Side-chain swaps in a nanobody modelled against prephenate dehydratase

An arginine, lying beside a glutamate in the loop just past a helix, was the most distinctive residue of the site. The target was prephenate dehydratase from Pseudomonadota, possibly a single domain of it, and the binder was a 122-residue nanobody. All structures were computed rather than measured, so every effect on binding is a prediction.

Target sequence: MVLAKRNNSDEIKTVATHPAPQSLVAHQYDKIFANSNADAAVLCKAERADACITTLVAAKRYELNIVKKFGQVPMAFLLHSLKSAHHEAI

Starting binder: QVQLQESGGGLVQPGGSLTLSCAASGYTSSIFAMGWFRQAPGKENEGVAAIYSRNNFKTYADSVKGRFTISRDNAKDTVYLRMNSLKPEDTAIYYCASESNTTYRPGEYDYWGQGTQVTVSS

Here is the predicted structure of the unmutated complex.
Amino acid sequence: MVLAKRNNSDEIKTVATHPAPQSLVAHQYDKIFANSNADAAVLCKAERADACITTLVAAKRYELNIVKKFGQVPMAFLLHSLKSAHHEAI
Amino acid sequence: QVQLQESGGGLVQPGGSLTLSCAASGYTSSIFAMGWFRQAPGKENEGVAAIYSRNNFKTYADSVKGRFTISRDNAKDTVYLRMNSLKPEDTAIYYCASESNTTYRPGEYDYWGQGTQVTVSS
Repeated sequence: MVLAKRNNSDEIKTVATHPAPQSLVAHQYDKIFANSNADAAVLCKAERADACITTLVAAKRYELNIVKKFGQVPMAFLLHSLKSAHHEAI
Repeated sequence: QVQLQESGGGLVQPGGSLTLSCAASGYTSSIFAMGWFRQAPGKENEGVAAIYSRNNFKTYADSVKGRFTISRDNAKDTVYLRMNSLKPEDTAIYYCASESNTTYRPGEYDYWGQGTQVTVSS
């Protein structure tokens, strides 16, 4: 997973993300929810958001600038996200 | 409110070309994106191409990339889908759709045209 933005984008205030990896968005940013990781990259490229949380493949597909790599998402993190959805009202 | 009118559908031979047009009217300043969708008999509705108003960014389905081109004439609020190298599997009803910049649900298209038939057959 990566944080990516347009090459000529302004300051980051909004971040497009699918709900699952949304915890990767730093507290100071407003989230814009996307239907997929690829769609988060589209929202960023289309100027709906200043940046996005997406996959490396999607960021490269849409020629976004990689600001930060979160490395490999641990399987325990994915299971925690599923457990959080179970405990939250989704 | 936005109203969308498609035109340009028809019958064409395999390998042929066709250009669809979608004229937008009403509150067109609210349009964030315009796109083309298609539905073939026995298949799910699929996105074909989209163009975004802020920067003319374009997306394509993998099945049409390199053959179809979406474009826009901002002066006329009209979006075009140029379809080259048409195949029988491109046969479908093609719908124009628009997404509002009010951002209830990014990626959801709020307004739809009536559709125009494209038939690719020998």

Residues were numbered sequentially along each chain, not by an antibody scheme. Initially that arginine, target Arg48, formed a salt bridge with Glu99 in the binder's third binding loop, CDR3, and lay against Phe32 in CDR1. The binder's CDR2 covered target Val42, Lys45 and Ala46 on the helix and reached Glu47. Each design was made from, and compared with, the best sequence so far, termed the parent sequence.

(1) When p.Asn55Ser was put into the binder, predicted affinity fell. Asn55, in CDR2, had hydrogen-bonded to the backbone of target Lys45 and to Glu47 while resting against Ala46 and Glu47. The serine variant could not be placed reliably on the target. Serine is also polar, but was probably too short to make the same bonds.

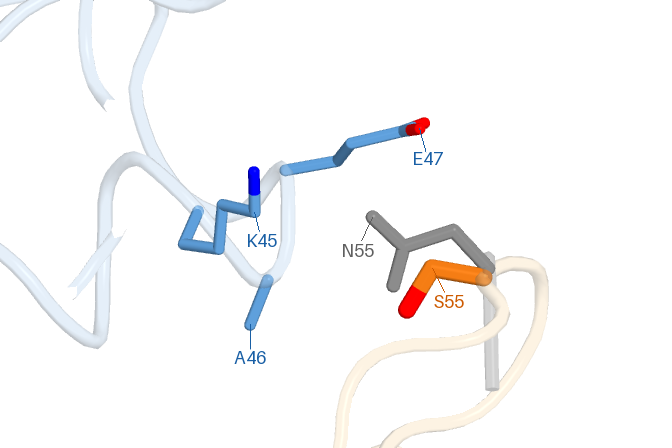
The p.Asn55Ser swap overlaid on the parent pose, with the old side chain in gray, the new one in orange, and target Lys45, Ala46 and Glu47 in blue. These views use one predicted model apiece and draw its polar contacts as dashes; some don't hold up in repeat predictions, and the text doesn't count them.

(2) Binding was modelled for p.Thr103Tyr, which neither helped nor hurt appreciably. Threonine at this CDR3 position only grazed target Arg48, and tyrosine did the same, so the ring apparently found nothing more to hold. The parent sequence was retained.

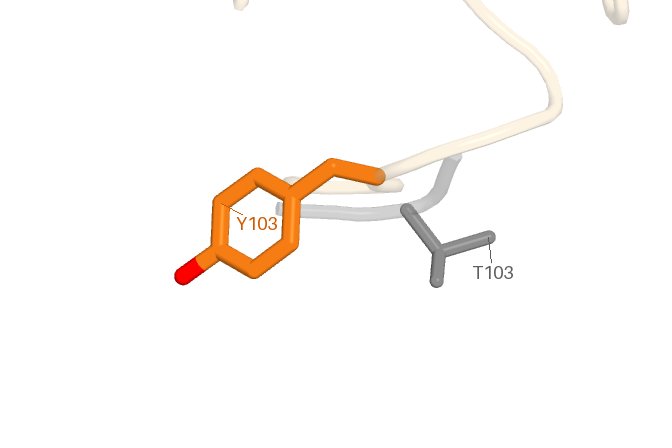
The p.Thr103Tyr swap, with the parent binder overlaid on the new pose and no target residue near enough to draw.

(3) The p.Tyr52Ala change hurt predicted binding. Tyr52, in CDR2, had covered Val42 and Ala46 on the target helix, and with alanine no dependable binding arrangement emerged. A methyl group presumably could not replace an aromatic ring over these small nonpolar side chains.

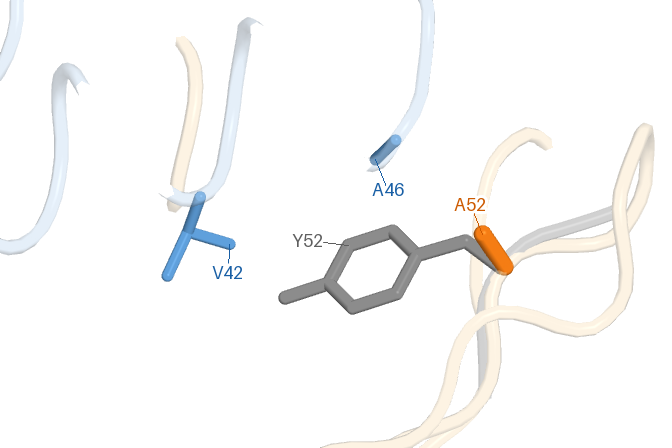
The p.Tyr52Ala swap on the parent pose, with target Val42 and Ala46.

(4) After p.Asn55Trp/p.Thr59Met/p.Asn101Ser, the binder showed a predicted loss in affinity relative to the parent sequence. Previously, Asn55 had bonded to target Lys45 and Glu47, Thr59 in CDR2 had contacted target Val42, and Asn101 in CDR3 had brushed target Arg48. The variant's position was uncertain. Replacing Asn55 with a bulky indole was a plausible cause, although the swaps were not separated.

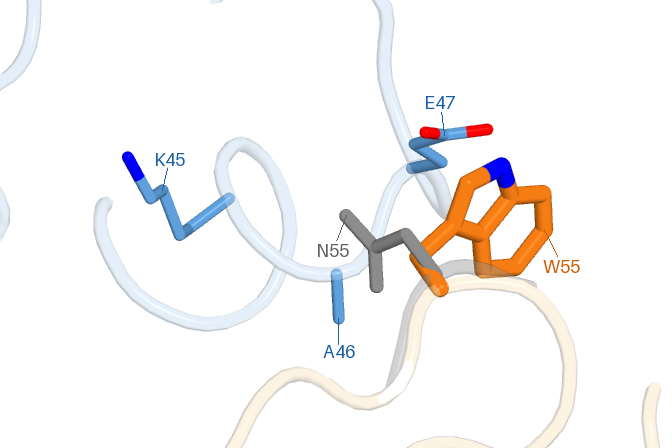
The p.Asn55Trp swap on the parent pose, with target Lys45, Ala46 and Glu47.

(5) When p.Asn55His was introduced, computed affinity fell, and the complex became poorly defined. Histidine can donate and accept hydrogen bonds, as asparagine does, but its ring positions those groups differently. The bonds to target Lys45 and Glu47 therefore seemed to depend on shape as well as polarity.

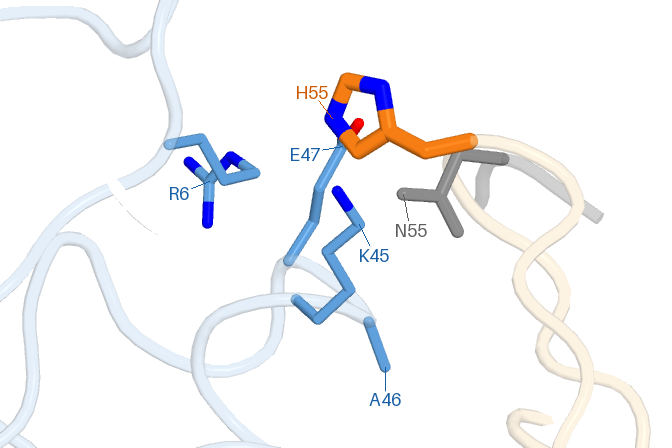
The p.Asn55His swap on the parent pose, with target Arg6, Lys45, Ala46 and Glu47.

(6) Binding was evaluated for p.Asn55Met/p.Pro106Tyr, which was predicted to hurt it. Methionine lacked the amide with which Asn55 had bonded to the target, and tyrosine added bulk where Pro106, in CDR3, had met target Leu43. No trustworthy complex resulted, and either swap could have been responsible.

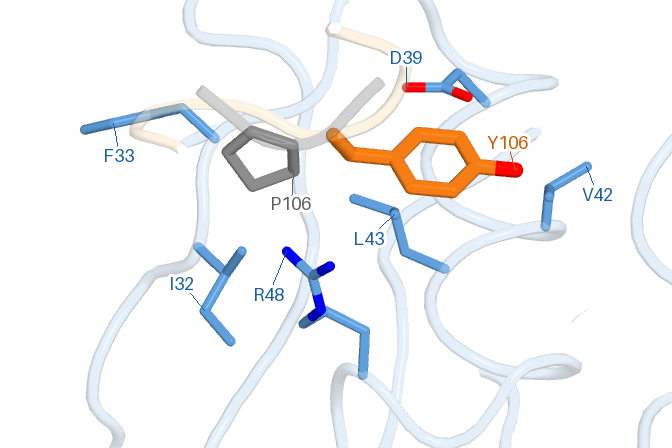
The p.Pro106Tyr swap on the parent pose, with target Ile32, Phe33, Asp39, Val42, Leu43 and Arg48.

(7) The p.Phe57Tyr change weakened modelled binding. Phe57, in CDR2, had nestled among target Val42, Lys45, Ala46 and Tyr62, whereas the tyrosine's contacts could not be established. The only addition was a hydroxyl, which may have been crowded or left without a partner in this largely nonpolar setting.

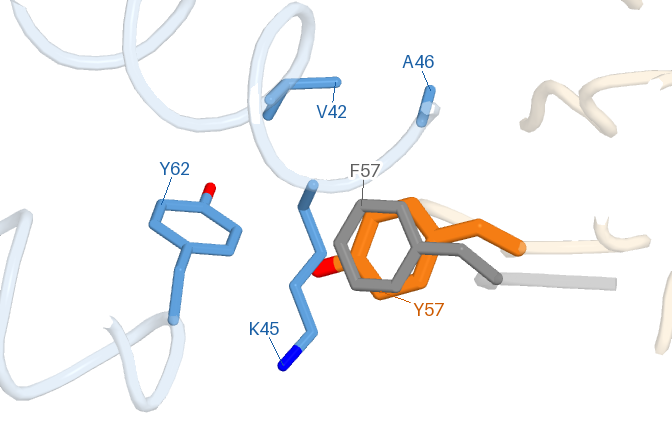
The p.Phe57Tyr swap, with target Val42, Lys45, Ala46 and Tyr62.

(8) After p.Pro106Ala, the binder showed a predicted gain in affinity, and this design became the parent sequence. Alanine kept the contact with target Leu43 and added a main-chain hydrogen bond with the backbone of Phe33, in a target strand. Binder Tyr104 gained a similar bond with Phe33. Proline has no backbone NH and restricts the chain, so replacing it with a small residue probably let CDR3 pair with the strand.

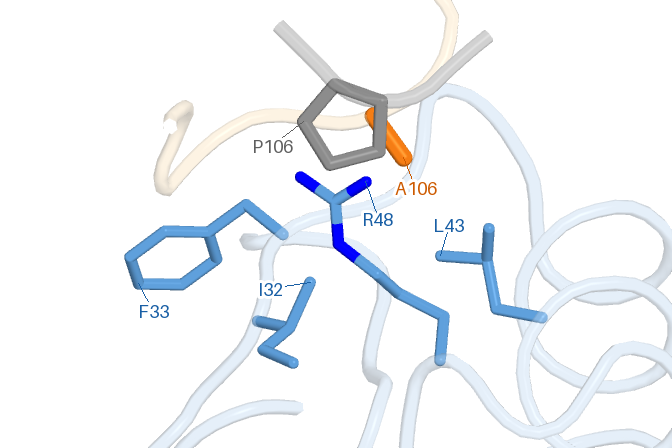
The p.Pro106Ala swap, with target Ile32, Phe33, Leu43 and Arg48.

(9) When p.Lys58Thr/p.Asn101Leu was put into the binder, predicted affinity rose, and both swaps were carried forward. Asn101 had scarcely reached target Arg48, whereas leucine lay against it, plausibly exploiting the arginine's hydrocarbon stem. Position 58, in CDR2, made no persistent target contact with either side chain. The contacts thus pointed toward leucine, but neither swap was tested alone.

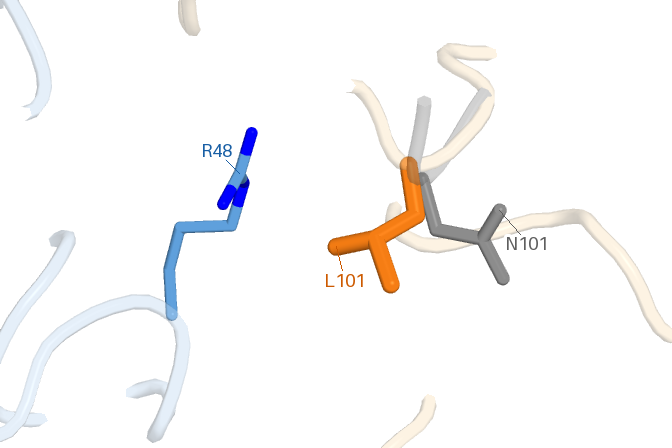
The p.Asn101Leu swap, with target Arg48.

(10) Binding was modelled for p.Asn55Leu, which hurt it severely. In the parent sequence, Asn55 still bonded to the backbone of target Lys45 and touched Ala46 and Glu47, but the leucine variant had no clear placement. Leucine is close to asparagine in size and branching, which suggested that filling the space could not substitute for hydrogen bonding.

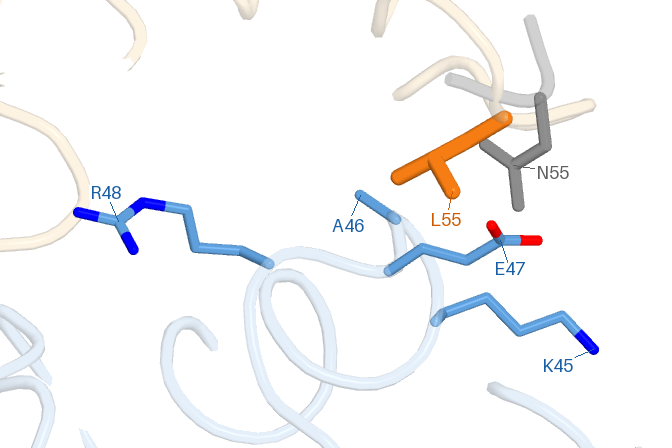
The p.Asn55Leu swap on the parent pose, with target Lys45, Ala46, Glu47 and Arg48.

(11) The p.Thr102Asn change helped predicted binding and entered the parent sequence. The backbone of this CDR3 residue hydrogen-bonded to target Arg48 both before and after, so the contacts did not explain the gain.

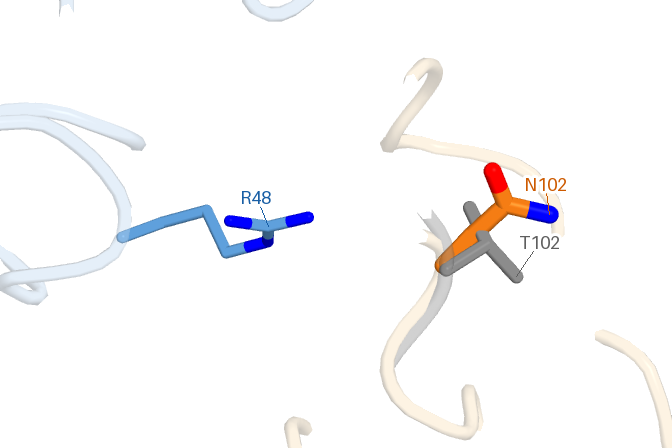
The p.Thr102Asn swap beside target Arg48, with the parent binder overlaid on the new pose.

(12) After p.Asn102Arg/p.Thr103Ser/p.Arg105Tyr, the binder showed a computed gain in affinity, and all three CDR3 swaps were kept. Arg102 preserved the backbone bond to target Arg48. Ser103 formed its own backbone bond to Arg48, where threonine had only skimmed that residue and target Ile32. Tyr105 stayed against target Phe33 but gave up the hydrogen bond that Arg105 had made to target Asn35. Binder Arg54 also came near the like-charged Arg48. The new bond and an aromatic partner for Phe33 may have outweighed these costs, although no single swap could be credited.

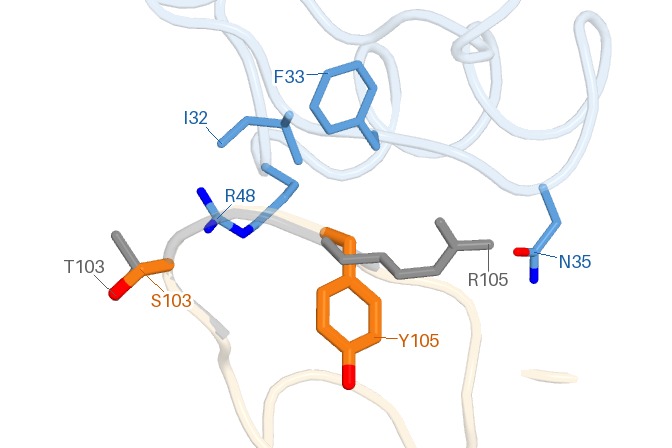
The p.Arg105Tyr and p.Thr103Ser swaps, with target Ile32, Phe33, Asn35 and Arg48.

(13) When p.Tyr104Ile/p.Asp110Glu was introduced into CDR3, predicted affinity fell. Ile104 maintained the backbone pairing with target Phe33 and also leaned against it, while position 110 had no lasting target contact in either form. Elsewhere, the backbone bonds from binder Arg102 to target Arg48 and from binder Gly107 to target Asn35 disappeared, as did the close approach of binder Arg54 to Arg48. Either swap may have shifted the loop.

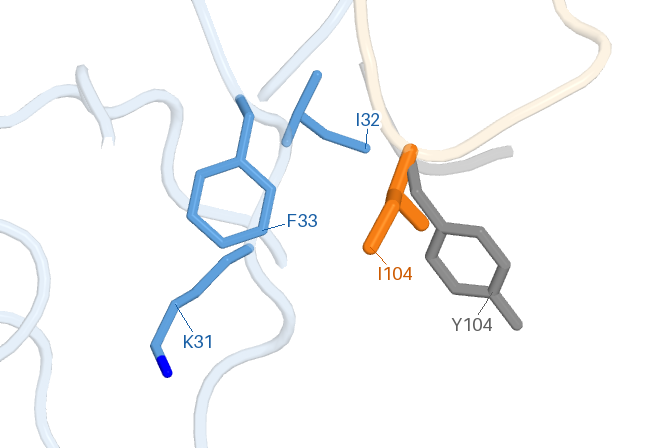
The p.Tyr104Ile swap, with target Lys31, Ile32 and Phe33.

(14) Binding was evaluated for p.Asn55Arg/p.Phe57Leu, which was predicted to hurt it greatly. The design removed both the amide that bonded to target Lys45 and Glu47 and the ring that covered target Lys45, Ala46 and Tyr62. Its placement was unresolved. Any attraction between the new arginine and Glu47 apparently failed to compensate, and each swap's share of the loss remained unknown.

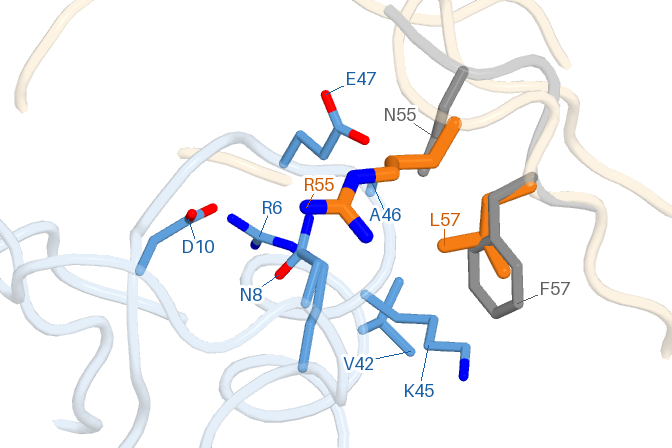
The p.Phe57Leu and p.Asn55Arg swaps on the parent pose, with target residues including Val42, Lys45, Ala46 and Glu47.

(15) The p.Phe32Gly change sharply weakened modelled binding. Phe32, in CDR1, had rested on target Leu43 and Arg48, whereas glycine made no stable contact. Binder Arg54 and Asn55 also lost their hydrogen bonds to target Glu47, and Arg54 no longer lay near Arg48. The ring thus appeared to support the position of CDR2 as well as making its own contacts.

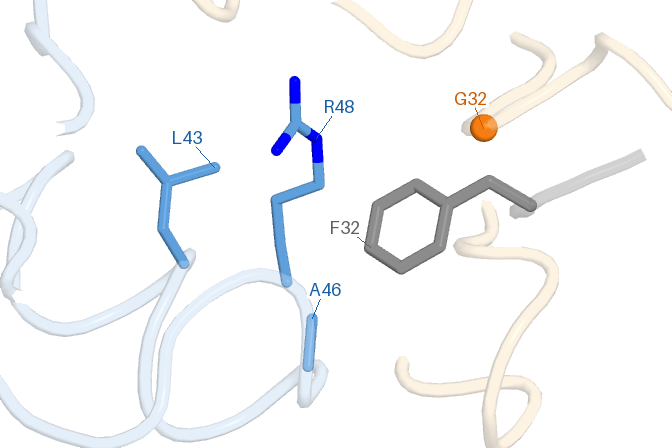
The p.Phe32Gly swap, with target Leu43, Ala46 and Arg48.

(16) After p.Glu99Asp, the binder showed a predicted loss in affinity. Glu99 no longer made its initial salt bridge in this parent sequence, and neither it nor aspartate consistently touched the target. Binder Tyr105 gained a contact with target Pro19 and binder Arg54 moved away from target Arg48, but binder Arg102 lost its backbone bond to Arg48. The shorter side chain may have acted indirectly, through the shape of CDR3.

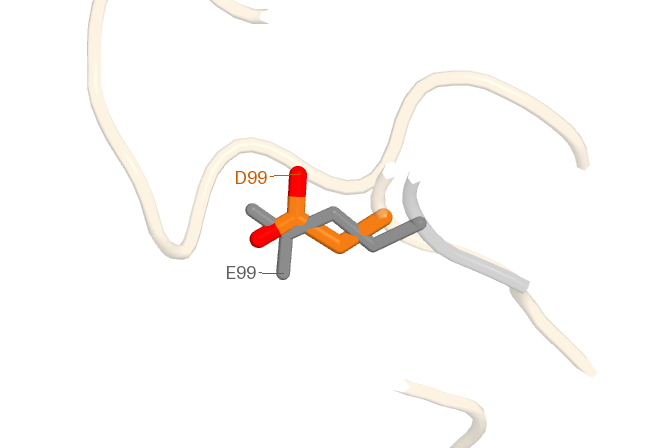
The p.Glu99Asp swap, with no target residue near enough to draw.

(17) When p.Ser103Asn was put into the binder, computed affinity fell steeply. Ser103 had bonded to target Arg48 through its backbone, and the variant gave no credible complex. Asparagine offers the same backbone groups, so that contact did not explain the loss. Bulk alone was also a doubtful cause, since tyrosine had been tolerated here in the starting loop.

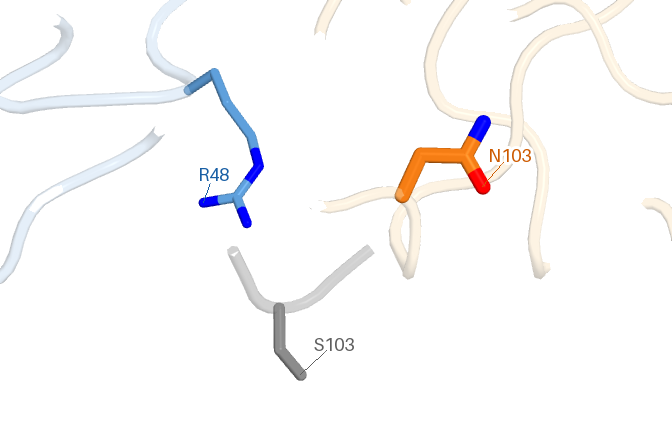
The p.Ser103Asn swap on the parent pose, with target Arg48.

(18) Binding was modelled for p.Phe32Asp, which hurt it severely. Without the ring against target Leu43 and Arg48, the binder could not be positioned with any certainty. Aspartate might in principle have paired with the arginine, but this result and that for glycine suggested a need for a broad nonpolar surface.

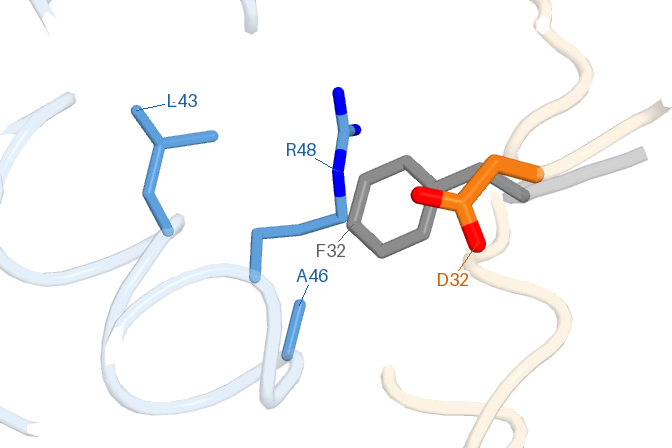
The p.Phe32Asp swap, with target Leu43, Ala46 and Arg48.

Design 12 was the best overall and was predicted to bind far better than the starting nanobody. Relative to the start, it carried p.Lys58Thr/p.Asn101Leu/p.Thr102Arg/p.Thr103Ser/p.Arg105Tyr/p.Pro106Ala, and its modelled interface was well defined.

Final binder: QVQLQESGGGLVQPGGSLTLSCAASGYTSSIFAMGWFRQAPGKENEGVAAIYSRNNFTTYADSVKGRFTISRDNAKDTVYLRMNSLKPEDTAIYYCASESLRSYYAGEYDYWGQGTQVTVSS

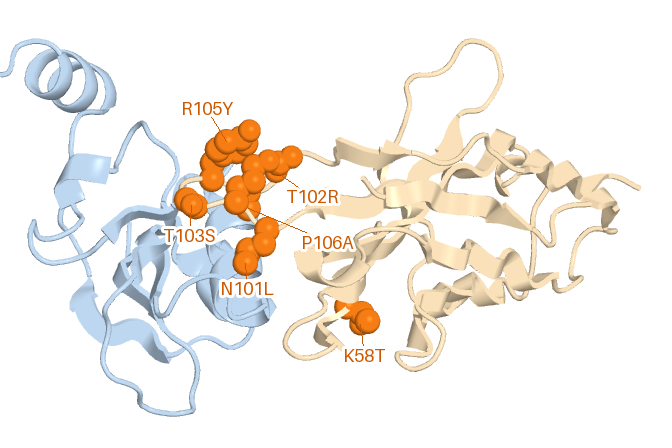
The whole final complex, with the target in pale blue, the binder in pale orange and side chains that differ from the start as orange spheres.

Along the target helix, the predictions favored aromatic binder residues: Phe32 against Leu43 and the nearby Arg48, Tyr52 over Val42 and Ala46, and Phe57 against Lys45, Ala46 and the neighbouring Tyr62. At the end of that helix they favored the compact amide of binder Asn55, bonded to the target's Lys45 backbone and Glu47. Every design that replaced it fared worse.

In CDR3, the predictions favored a loop that engaged the target largely through its backbone, with positions 102 and 103 bonded to target Arg48, 104 and 106 to target Phe33, and 107 to target Asn35. Alanine was preferred to proline at 106. Nonpolar Leu101, small Ser103 and aromatic Tyr105 suited this arrangement, although each arrived with other swaps. The changes to avoid, by these predictions, were replacing binder Asn55, removing the rings at 32 or 52, adding a hydroxyl at 57, placing asparagine at 103, and making swaps such as p.Glu99Asp or p.Tyr104Ile/p.Asp110Glu that cost CDR3 some of its backbone bonds to the target.